The target is K structural protein, or possibly one domain of it, with this sequence: MSTDISVRSSSYQVEDRSWLVGTHGTDVTPSVTLDISKFTQNTHYPNGFIKSGTALGKVTATGLFGPYDNAASDGRETCVGLLFSSVRAIDTSTGSALTKVGGARFIHGAVNTANLPATVDANGKADLPLIVWL

Its binding site is made of loops together with parts of strands and helices. The binder is a 69-residue, three-helix minibinder that starts as: SSSSERLRRIEEYLREMADRRNIEYLEDYLRFLEEVYRNKADSDDDDDDTYRRLRYVIEQIRKYLDRLR

The two are predicted to dock like this:
């Protein structure tokens, strides 16, 4: 039970990486700093976590990452990766949103599009040419 | 986005994912993509865009690897 307890204490959630096909792209996942203020709780972290597979865009002015949004004009209109591992966006002691959270972005490999947490449009897929969208 | 911008982005990503010692990694990735391509070709549900994108990526990786030799 100690192993199970350890996983539960660090696992705020069960990681759902069913969107990932194979292991390619899992060894080279560039670091990101997420700007949580760019995410919307009801859309992106309704249960307190931003799911792996969430498409990311880089805010040009700050270098921080938010959700990919093809309609944005702050740099997030270009998809620059998928969030590799889910991240907590809520401070559990206060219930308030965090401000900046570290993560990693998936930039090449194969994905099962049906298992992504949100649909990536054609422009987003074209922005990640080394990802195979199955 | 234009075809030339897409090609430039591919080359940028290939550089980012591989340092000069990761040619073997790219070769392994190419083998993986070729396997995915074969499996997709056997599927009854051919998505023409997905199949075409996969072929294009395979071609770009092959060209990139050829330039490193």
């Amino acid at each position: 039970m100690s192993t199970d307890i350890s996983v539960r204490s660090s696992s705020y959630q069960v990681e759902d990486r069913s969107w990932l096909v194979g292991t390619h792209g899992t060894d080279v996942t560039p670091s990101v700093t997420l700007d949580i203020s760019k995410f919307t709780q009801n859309t992106h972290y309704p249960n307190g976590f931003i799911k792996s597979g969430t498409a990311l865009g880089k805010v040009t002015a700050t270098g921080l990452f938010g959700p990919y949004d093809n309609a944005a004009s702050d740099g997030r209109e270009t998809c620059v990766g998928l969030l590799f591992s889910s991240v907590r966006a809520i401070d559990t002691s206060t219930g308030s949103a965090l401000t900046k959270v570290g993560g990693a972005r998936f930039i090449h490999g194969a994905v099962n599009t049906a298992n992504l947490p949100a649909t990536v449009d054609a422009n987003g897929k074209a922005d990640l040419p080394l990802i195979v969208w199955l | 986005s234009s075809s030339s911008e897409r090609l430039r982005r591919i080359e940028e990503y290939l550089r980012e994912m591989a340092d000069r010692r990761n040619i073997e990694y790219l070769e392994d990735y190419l083998r993986f993509l070729e396997e995915v391509y074969r499996n997709k070709a056997d599927s009854d549900d051919d998505d023409d865009d997905t199949y075409r994108r996969l072929r294009y990526v395979i071609e770009q990786i092959r060209k990139y690897l050829d330039r490193l030799r």

On the target, the site takes in loop residues around His24, Val28, Thr78, His108 and Leu130, strand residues such as Arg105 and Val132, and a helical stretch from Asn123 to Asp127. All structures and outcomes here are computed from predicted complexes, not measured. Each design is compared with the baseline, the best design so far. The first baseline is the starting binder, which cannot be placed reliably on the target.

What does Tyr29 to His do in the binder's second helix?

Result: The design ranks lower and is dropped. Neither version has a dependable pose, so contacts cannot explain the difference.

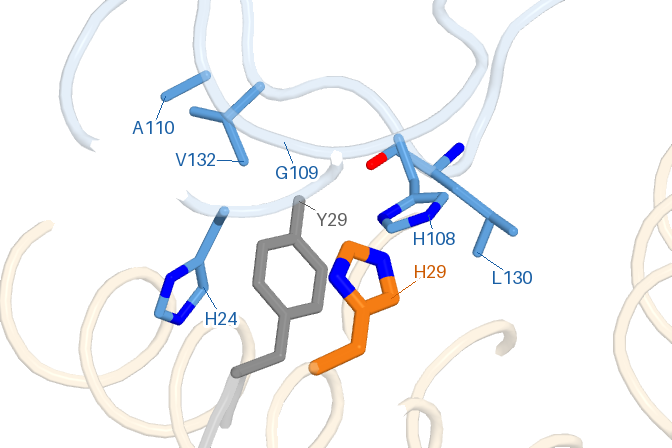
Tyr29 to His, with the old side chain gray, the new one orange, and target residues including His24, His108 and Leu130 blue. Here and below, any dashes link polar atoms that lie close in one sampled model; a bond that most other predictions lack is treated as absent in the text.

How does Arg9 to Lys fare in the first helix?

Result: It underperforms in silico, and Arg9 stays. The positive charge is preserved, but the binder's placement remains too uncertain to suggest a cause.

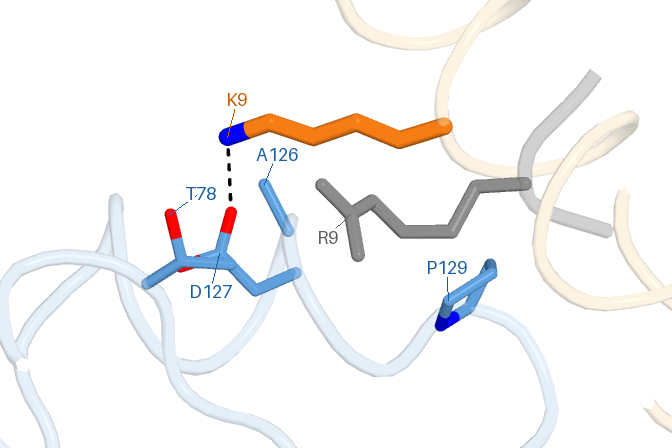
Arg9 to Lys beside target Thr78 and Asp127.

What about Arg20 to Met, further along that helix?

Result: This substitution is computed to be favorable and enters the baseline. The binder now takes a definite pose, with Met20 against target Val28 and Pro30. A flexible, nonpolar side chain plausibly suits that hydrophobic patch, though it need not be the only kind that fits.

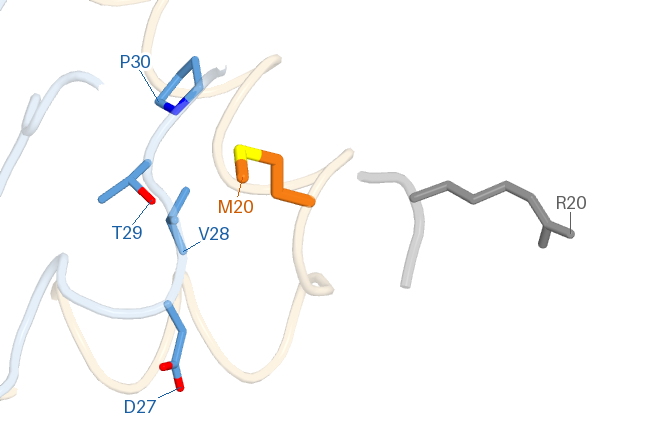
Arg20 to Met near target Val28 and Pro30, with the old binder overlaid on the new pose.

What follows from Tyr25 to Glu in the second helix?

Result: The design ranks far lower and is discarded. Tyr25 rests on target Val28 and His108 and hydrogen-bonds to His108 and the Gly25 backbone. With glutamate the pose becomes uncertain, probably because a shorter, charged side chain replaces neither the ring nor its hydroxyl.

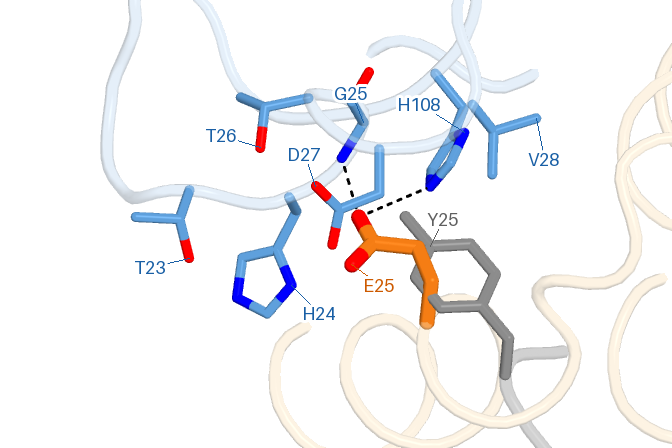
Tyr25 to Glu among target Gly25, Val28 and His108.

And if Tyr25 to Glu comes with Thr50 to Arg in the third helix?

Result: The pair is far inferior by the score, and neither is kept. Thr50 has no consistent target contact to lose, so removing Tyr25 could by itself explain why the binder again has no reliable placement.

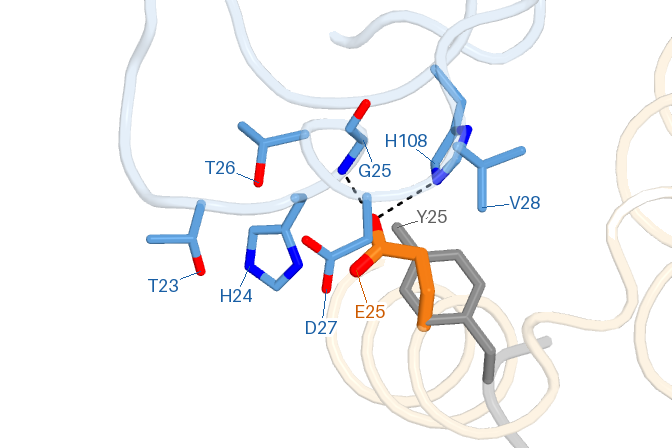
Tyr25 to Glu with target Gly25, Asp27 and His108.

How do Ile10 to Met and Glu16 to Asp perform together in the first helix?

Result: They outperform the baseline in silico, and both are carried forward. Ile10 touches target Pro129, whereas the longer Met10 also reaches Leu130. Asp16 gives up the salt bridge that Glu16 makes to target Arg105. Elsewhere, binder Ser1 gains a hydrogen bond to target Asp127 and binder Arg6 engages Asn123 and Ala126, while binder Tyr13 leaves Leu128 and Pro129. Fuller hydrophobic packing may help, but neither substitution can be credited alone.

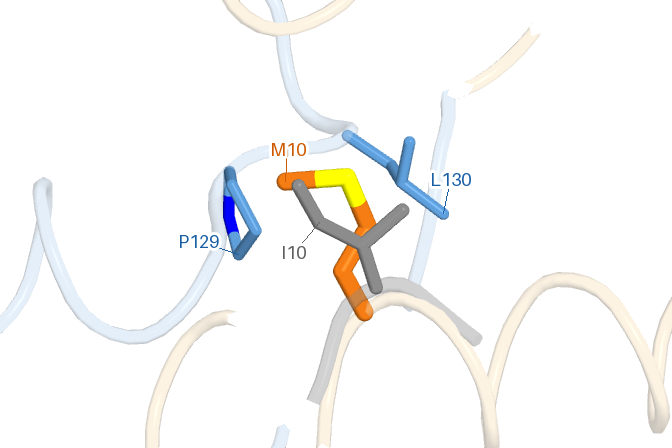
Ile10 to Met beside target Pro129 and Leu130.

What does Thr50 to Arg do on its own?

Result: It is computed to be strongly unfavorable, so Thr50 remains. Threonine only grazes target Trp133, while arginine lies against Trp133 and Leu134, and other binder residues gain packing on target Pro129 and Val132. However, binder Ser1, Tyr13 and Val57 lose contacts with target Asp127, Ile107 and Pro129, respectively. The bulkier residue may shift the binder into a poorer fit.

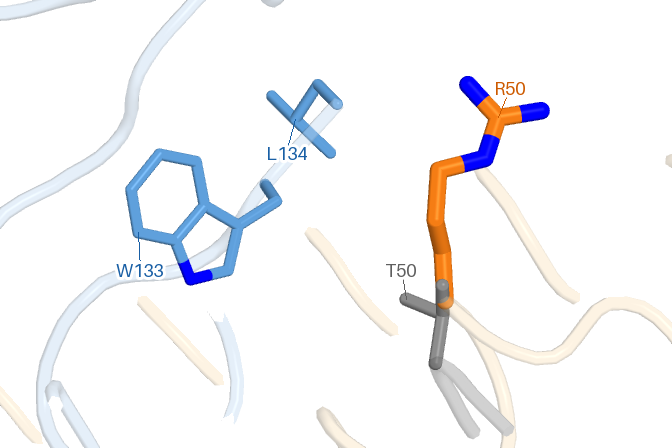
Thr50 to Arg beside target Trp133 and Leu134.

How does Tyr29 to His fare on the present baseline?

Result: It ranks far lower and is set aside. Tyr29 nestles against target His24, His108 and Gly109 and hydrogen-bonds to the backbones of Gly109 and Leu130. Histidine is probably too short to make both bonds, and the pose becomes unreliable.

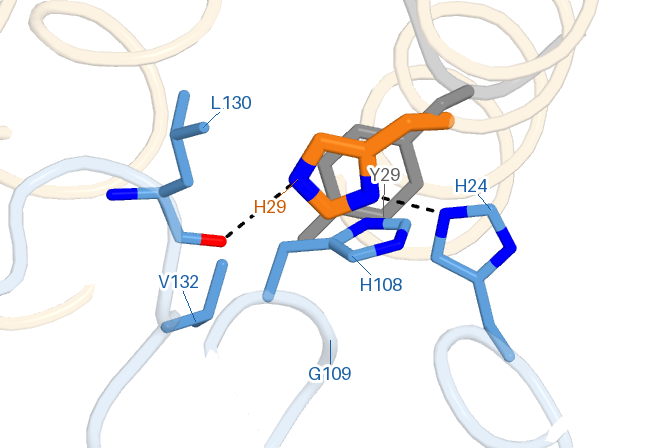
Tyr29 to His among target His24, Gly109 and Leu130.

What is the effect of Tyr13 to Asn in the first helix?

Result: The design is superior by the score and becomes the baseline. Tyr13 hydrogen-bonds to the target's Val80 backbone and contacts Ile107 and Leu130, whereas Asn13 keeps only Ile107. Lost contacts do not explain a gain, though a smaller residue may ease crowding.

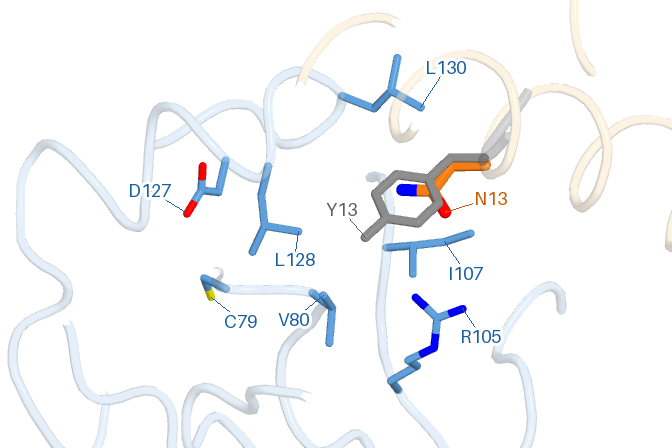
Tyr13 to Asn near target Val80, Ile107 and Leu130.

What happens with Arg6 to Asn, early in the same helix?

Result: It underperforms badly in silico, and Arg6 is retained. Arginine lies on target Ala126 and forms a salt bridge with Asp127, while the short, neutral asparagine only brushes that area. New contacts from binder Asp28 and Phe32 to target His24 and Ala110 apparently cannot make up for the lost charge pair.

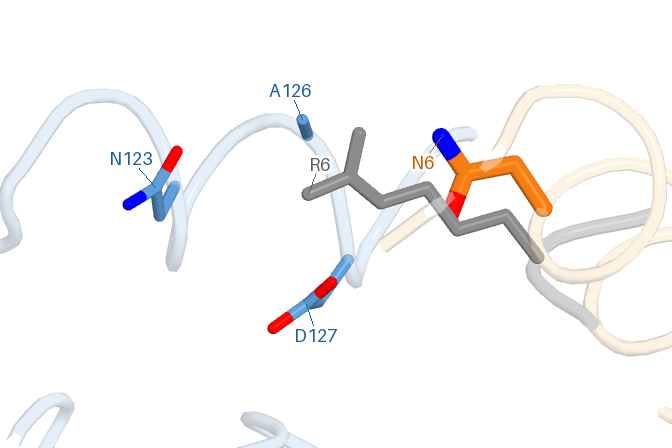
Arg6 to Asn beside target Asn123, Ala126 and Asp127.

With Asn13 in the binder, what does Tyr29 to His do?

Result: It is again far inferior by the score and is not adopted. Without tyrosine's ring packing and its bonds to the target backbone, the binder has no settled placement.

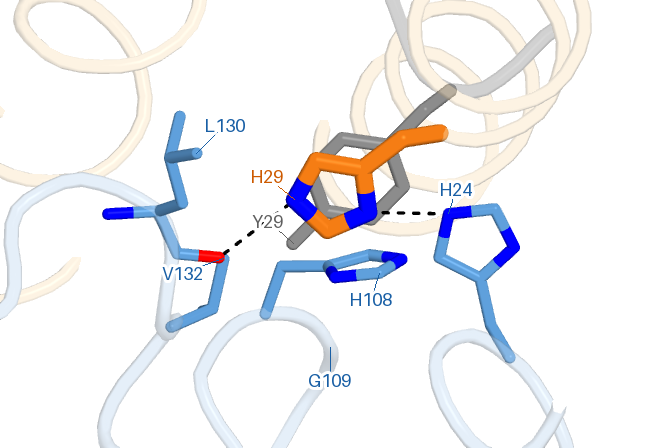
Tyr29 to His with target His108, Gly109 and Leu130.

And Tyr25 to Glu on this same baseline?

Result: The substitution is computed to be highly unfavorable, so Tyr25 stays. The pose turns uncertain once more, suggesting that the contacts with target Gly25, Val28 and His108 help anchor the binder.

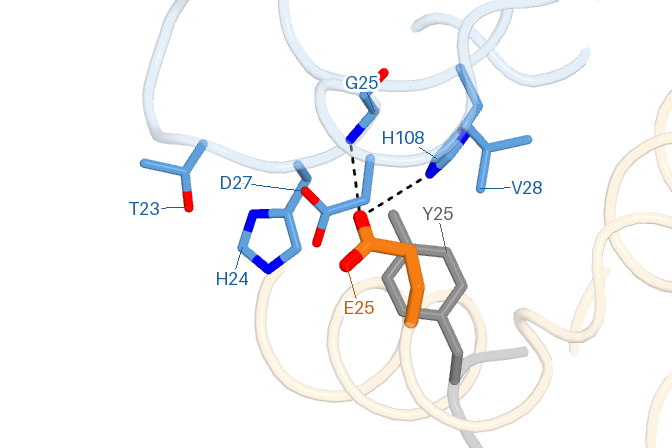
Tyr25 to Glu near target Gly25, Val28 and His108.

What comes of Met20 to Arg, which restores the starting residue?

Result: The design ranks about level, and the baseline keeps Met20. Both side chains rest on target Val28, arginine presumably through its nonpolar stem, and binder Arg6 adds packing on target Asp127. Methionine's earlier advantage thus seems to depend on the rest of the sequence.

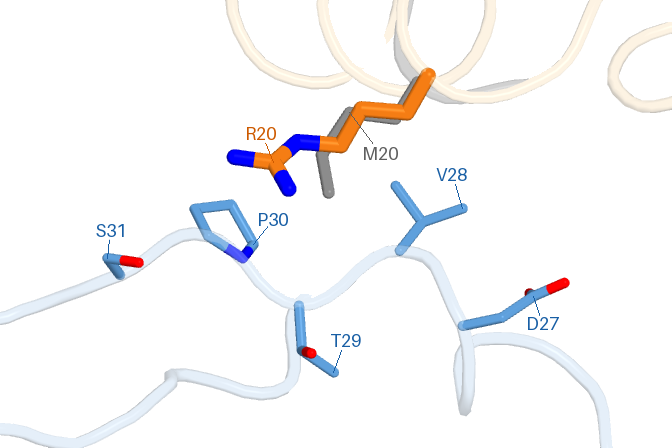
Met20 to Arg beside target Asp27, Val28 and Pro30.

How do Tyr25 to Glu and Tyr29 to His behave in combination?

Result: Together they rank far lower and are rejected. Both rings that meet target His108 are gone and no trustworthy pose emerges, as with either substitution alone.

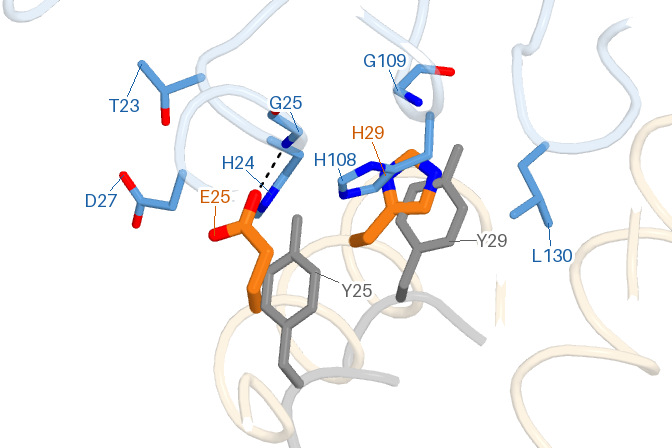
Tyr25 to Glu and Tyr29 to His around target Gly25, His108 and Leu130.

What does Arg9 to Leu do in the first helix?

Result: It outperforms the baseline in silico and is kept. Arg9 contacts target Thr78 and forms a salt bridge with Asp127, while Leu9 merely skims Thr78. Binder Arg6 gains packing on Asp127, and binder Tyr25 loses its bond to target Gly25. The contacts offer no clear cause, though two arginines may compete for one aspartate.

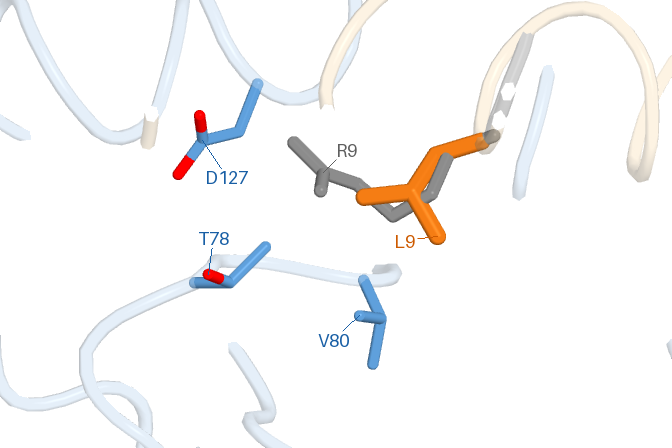
Arg9 to Leu near target Thr78, Val80 and Asp127.

What if Tyr29 to His is paired with Tyr56 to Phe in the third helix?

Result: This design is inferior by the score, leaving the baseline unchanged. His29 holds on to target His108 and the Leu130 backbone but loses His24 and Gly109, while neither residue at binder position 56 steadily touches the target. Binder Phe32 and Val36 gain packing, and Ser1 loses a bond to target Asn123. Given the earlier designs, histidine is the likelier cause.

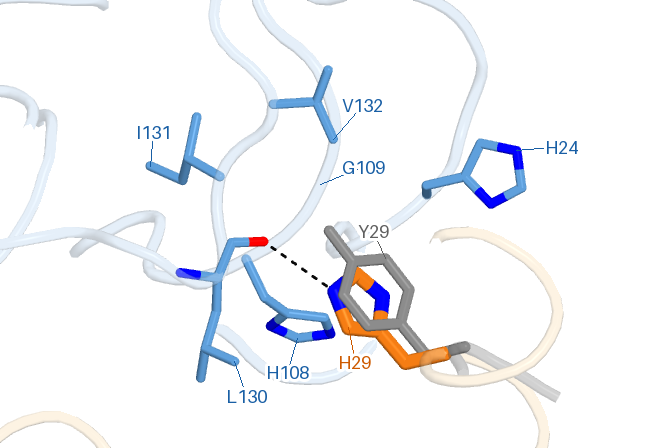
Tyr29 to His among target His24, His108, Gly109 and Leu130.

What if Tyr56 to Phe is paired with neighboring Val57 to Gly?

Result: The pair ranks higher, and both join the baseline. Phe56 now lies on target Pro129, which Val57 covers in the previous baseline and Gly57 hardly reaches. Binder Glu5 and Leu9 gain packing on target Thr78 and Val80, hydrogen bonds to target Asn123 rearrange, and binder Tyr25 leaves Val28. Glycine may make room for the ring, but neither substitution is tested alone.

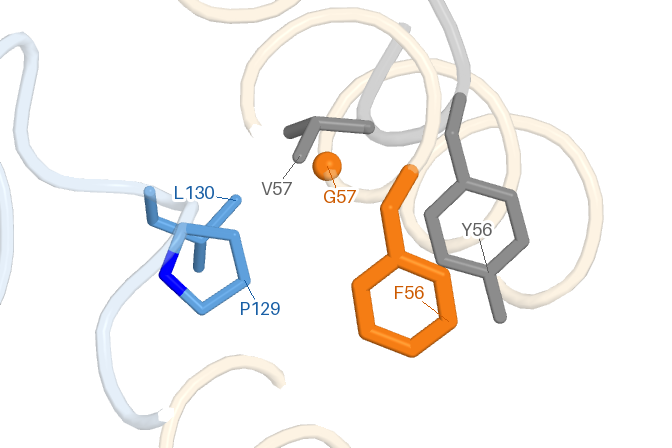
Tyr56 to Phe and Val57 to Gly beside target Pro129 and Leu130.

How does Asp16 to Glu fare alongside Thr50 to Arg?

Result: The combination is computed to be unfavorable and is not kept. In this baseline Asp16 touches target Pro30 and forms a salt bridge with Arg105, while Glu16 retains only Pro30. Arg50 adds a hydrogen bond to the target's Trp133 backbone, and binder Tyr25 regains Val28. Either substitution could be responsible, though Arg50 has already underperformed alone.

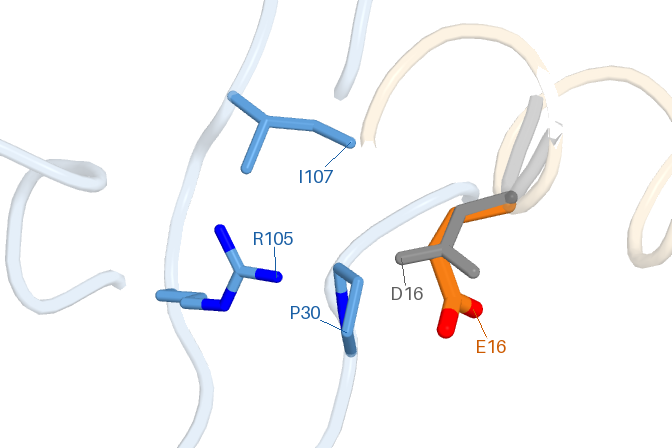
Asp16 to Glu near target Pro30, Arg105 and Ile107.

The best design overall carries Arg9 to Leu, Ile10 to Met, Tyr13 to Asn, Glu16 to Asp, Arg20 to Met, Tyr56 to Phe and Val57 to Gly. It ranks far higher than the start and has a confidently predicted interface. Its sequence is: SSSSERLRLMEENLRDMADMRNIEYLEDYLRFLEEVYRNKADSDDDDDDTYRRLRFGIEQIRKYLDRLR

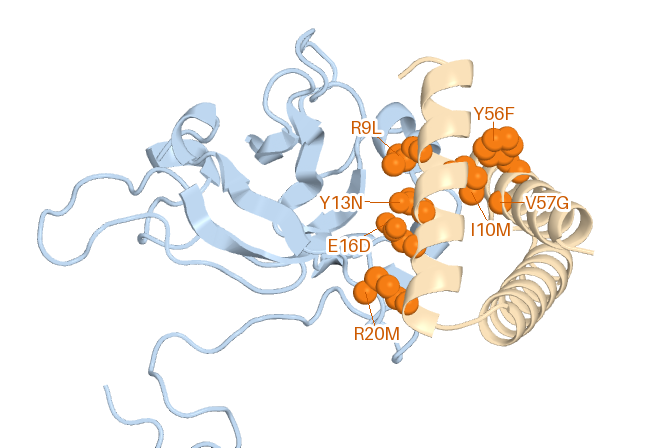
The final complex, with the target pale blue, the binder pale orange and side chains that differ from the start as orange spheres.

What does this target want from a binder? The predictions favor keeping three of the binder's original residues. Tyr25 and Tyr29 supply aromatic packing and hydrogen bonds around target His108, and Arg6 supplies a long, positive side chain for target Asp127.

Around these, they favor nonpolar contact: binder Met10 and Phe56 on the target's Pro129 and Leu130 patch, Leu9 by target Val80, and methionine or arginine at position 20 against target Val28. Small, polar Asn13 and acidic Asp16 meet target Arg105 in the final model. Met10, Asp16, Phe56 and Gly57 are supported only as members of pairs.

The predictions disfavor glutamate at binder position 25, histidine at 29, asparagine at 6 and arginine at 50, as well as lysine at 9, which is judged without a reliable pose. Extra contacts alone do not ensure better predicted binding, especially when they come at the expense of the two tyrosines or Arg6.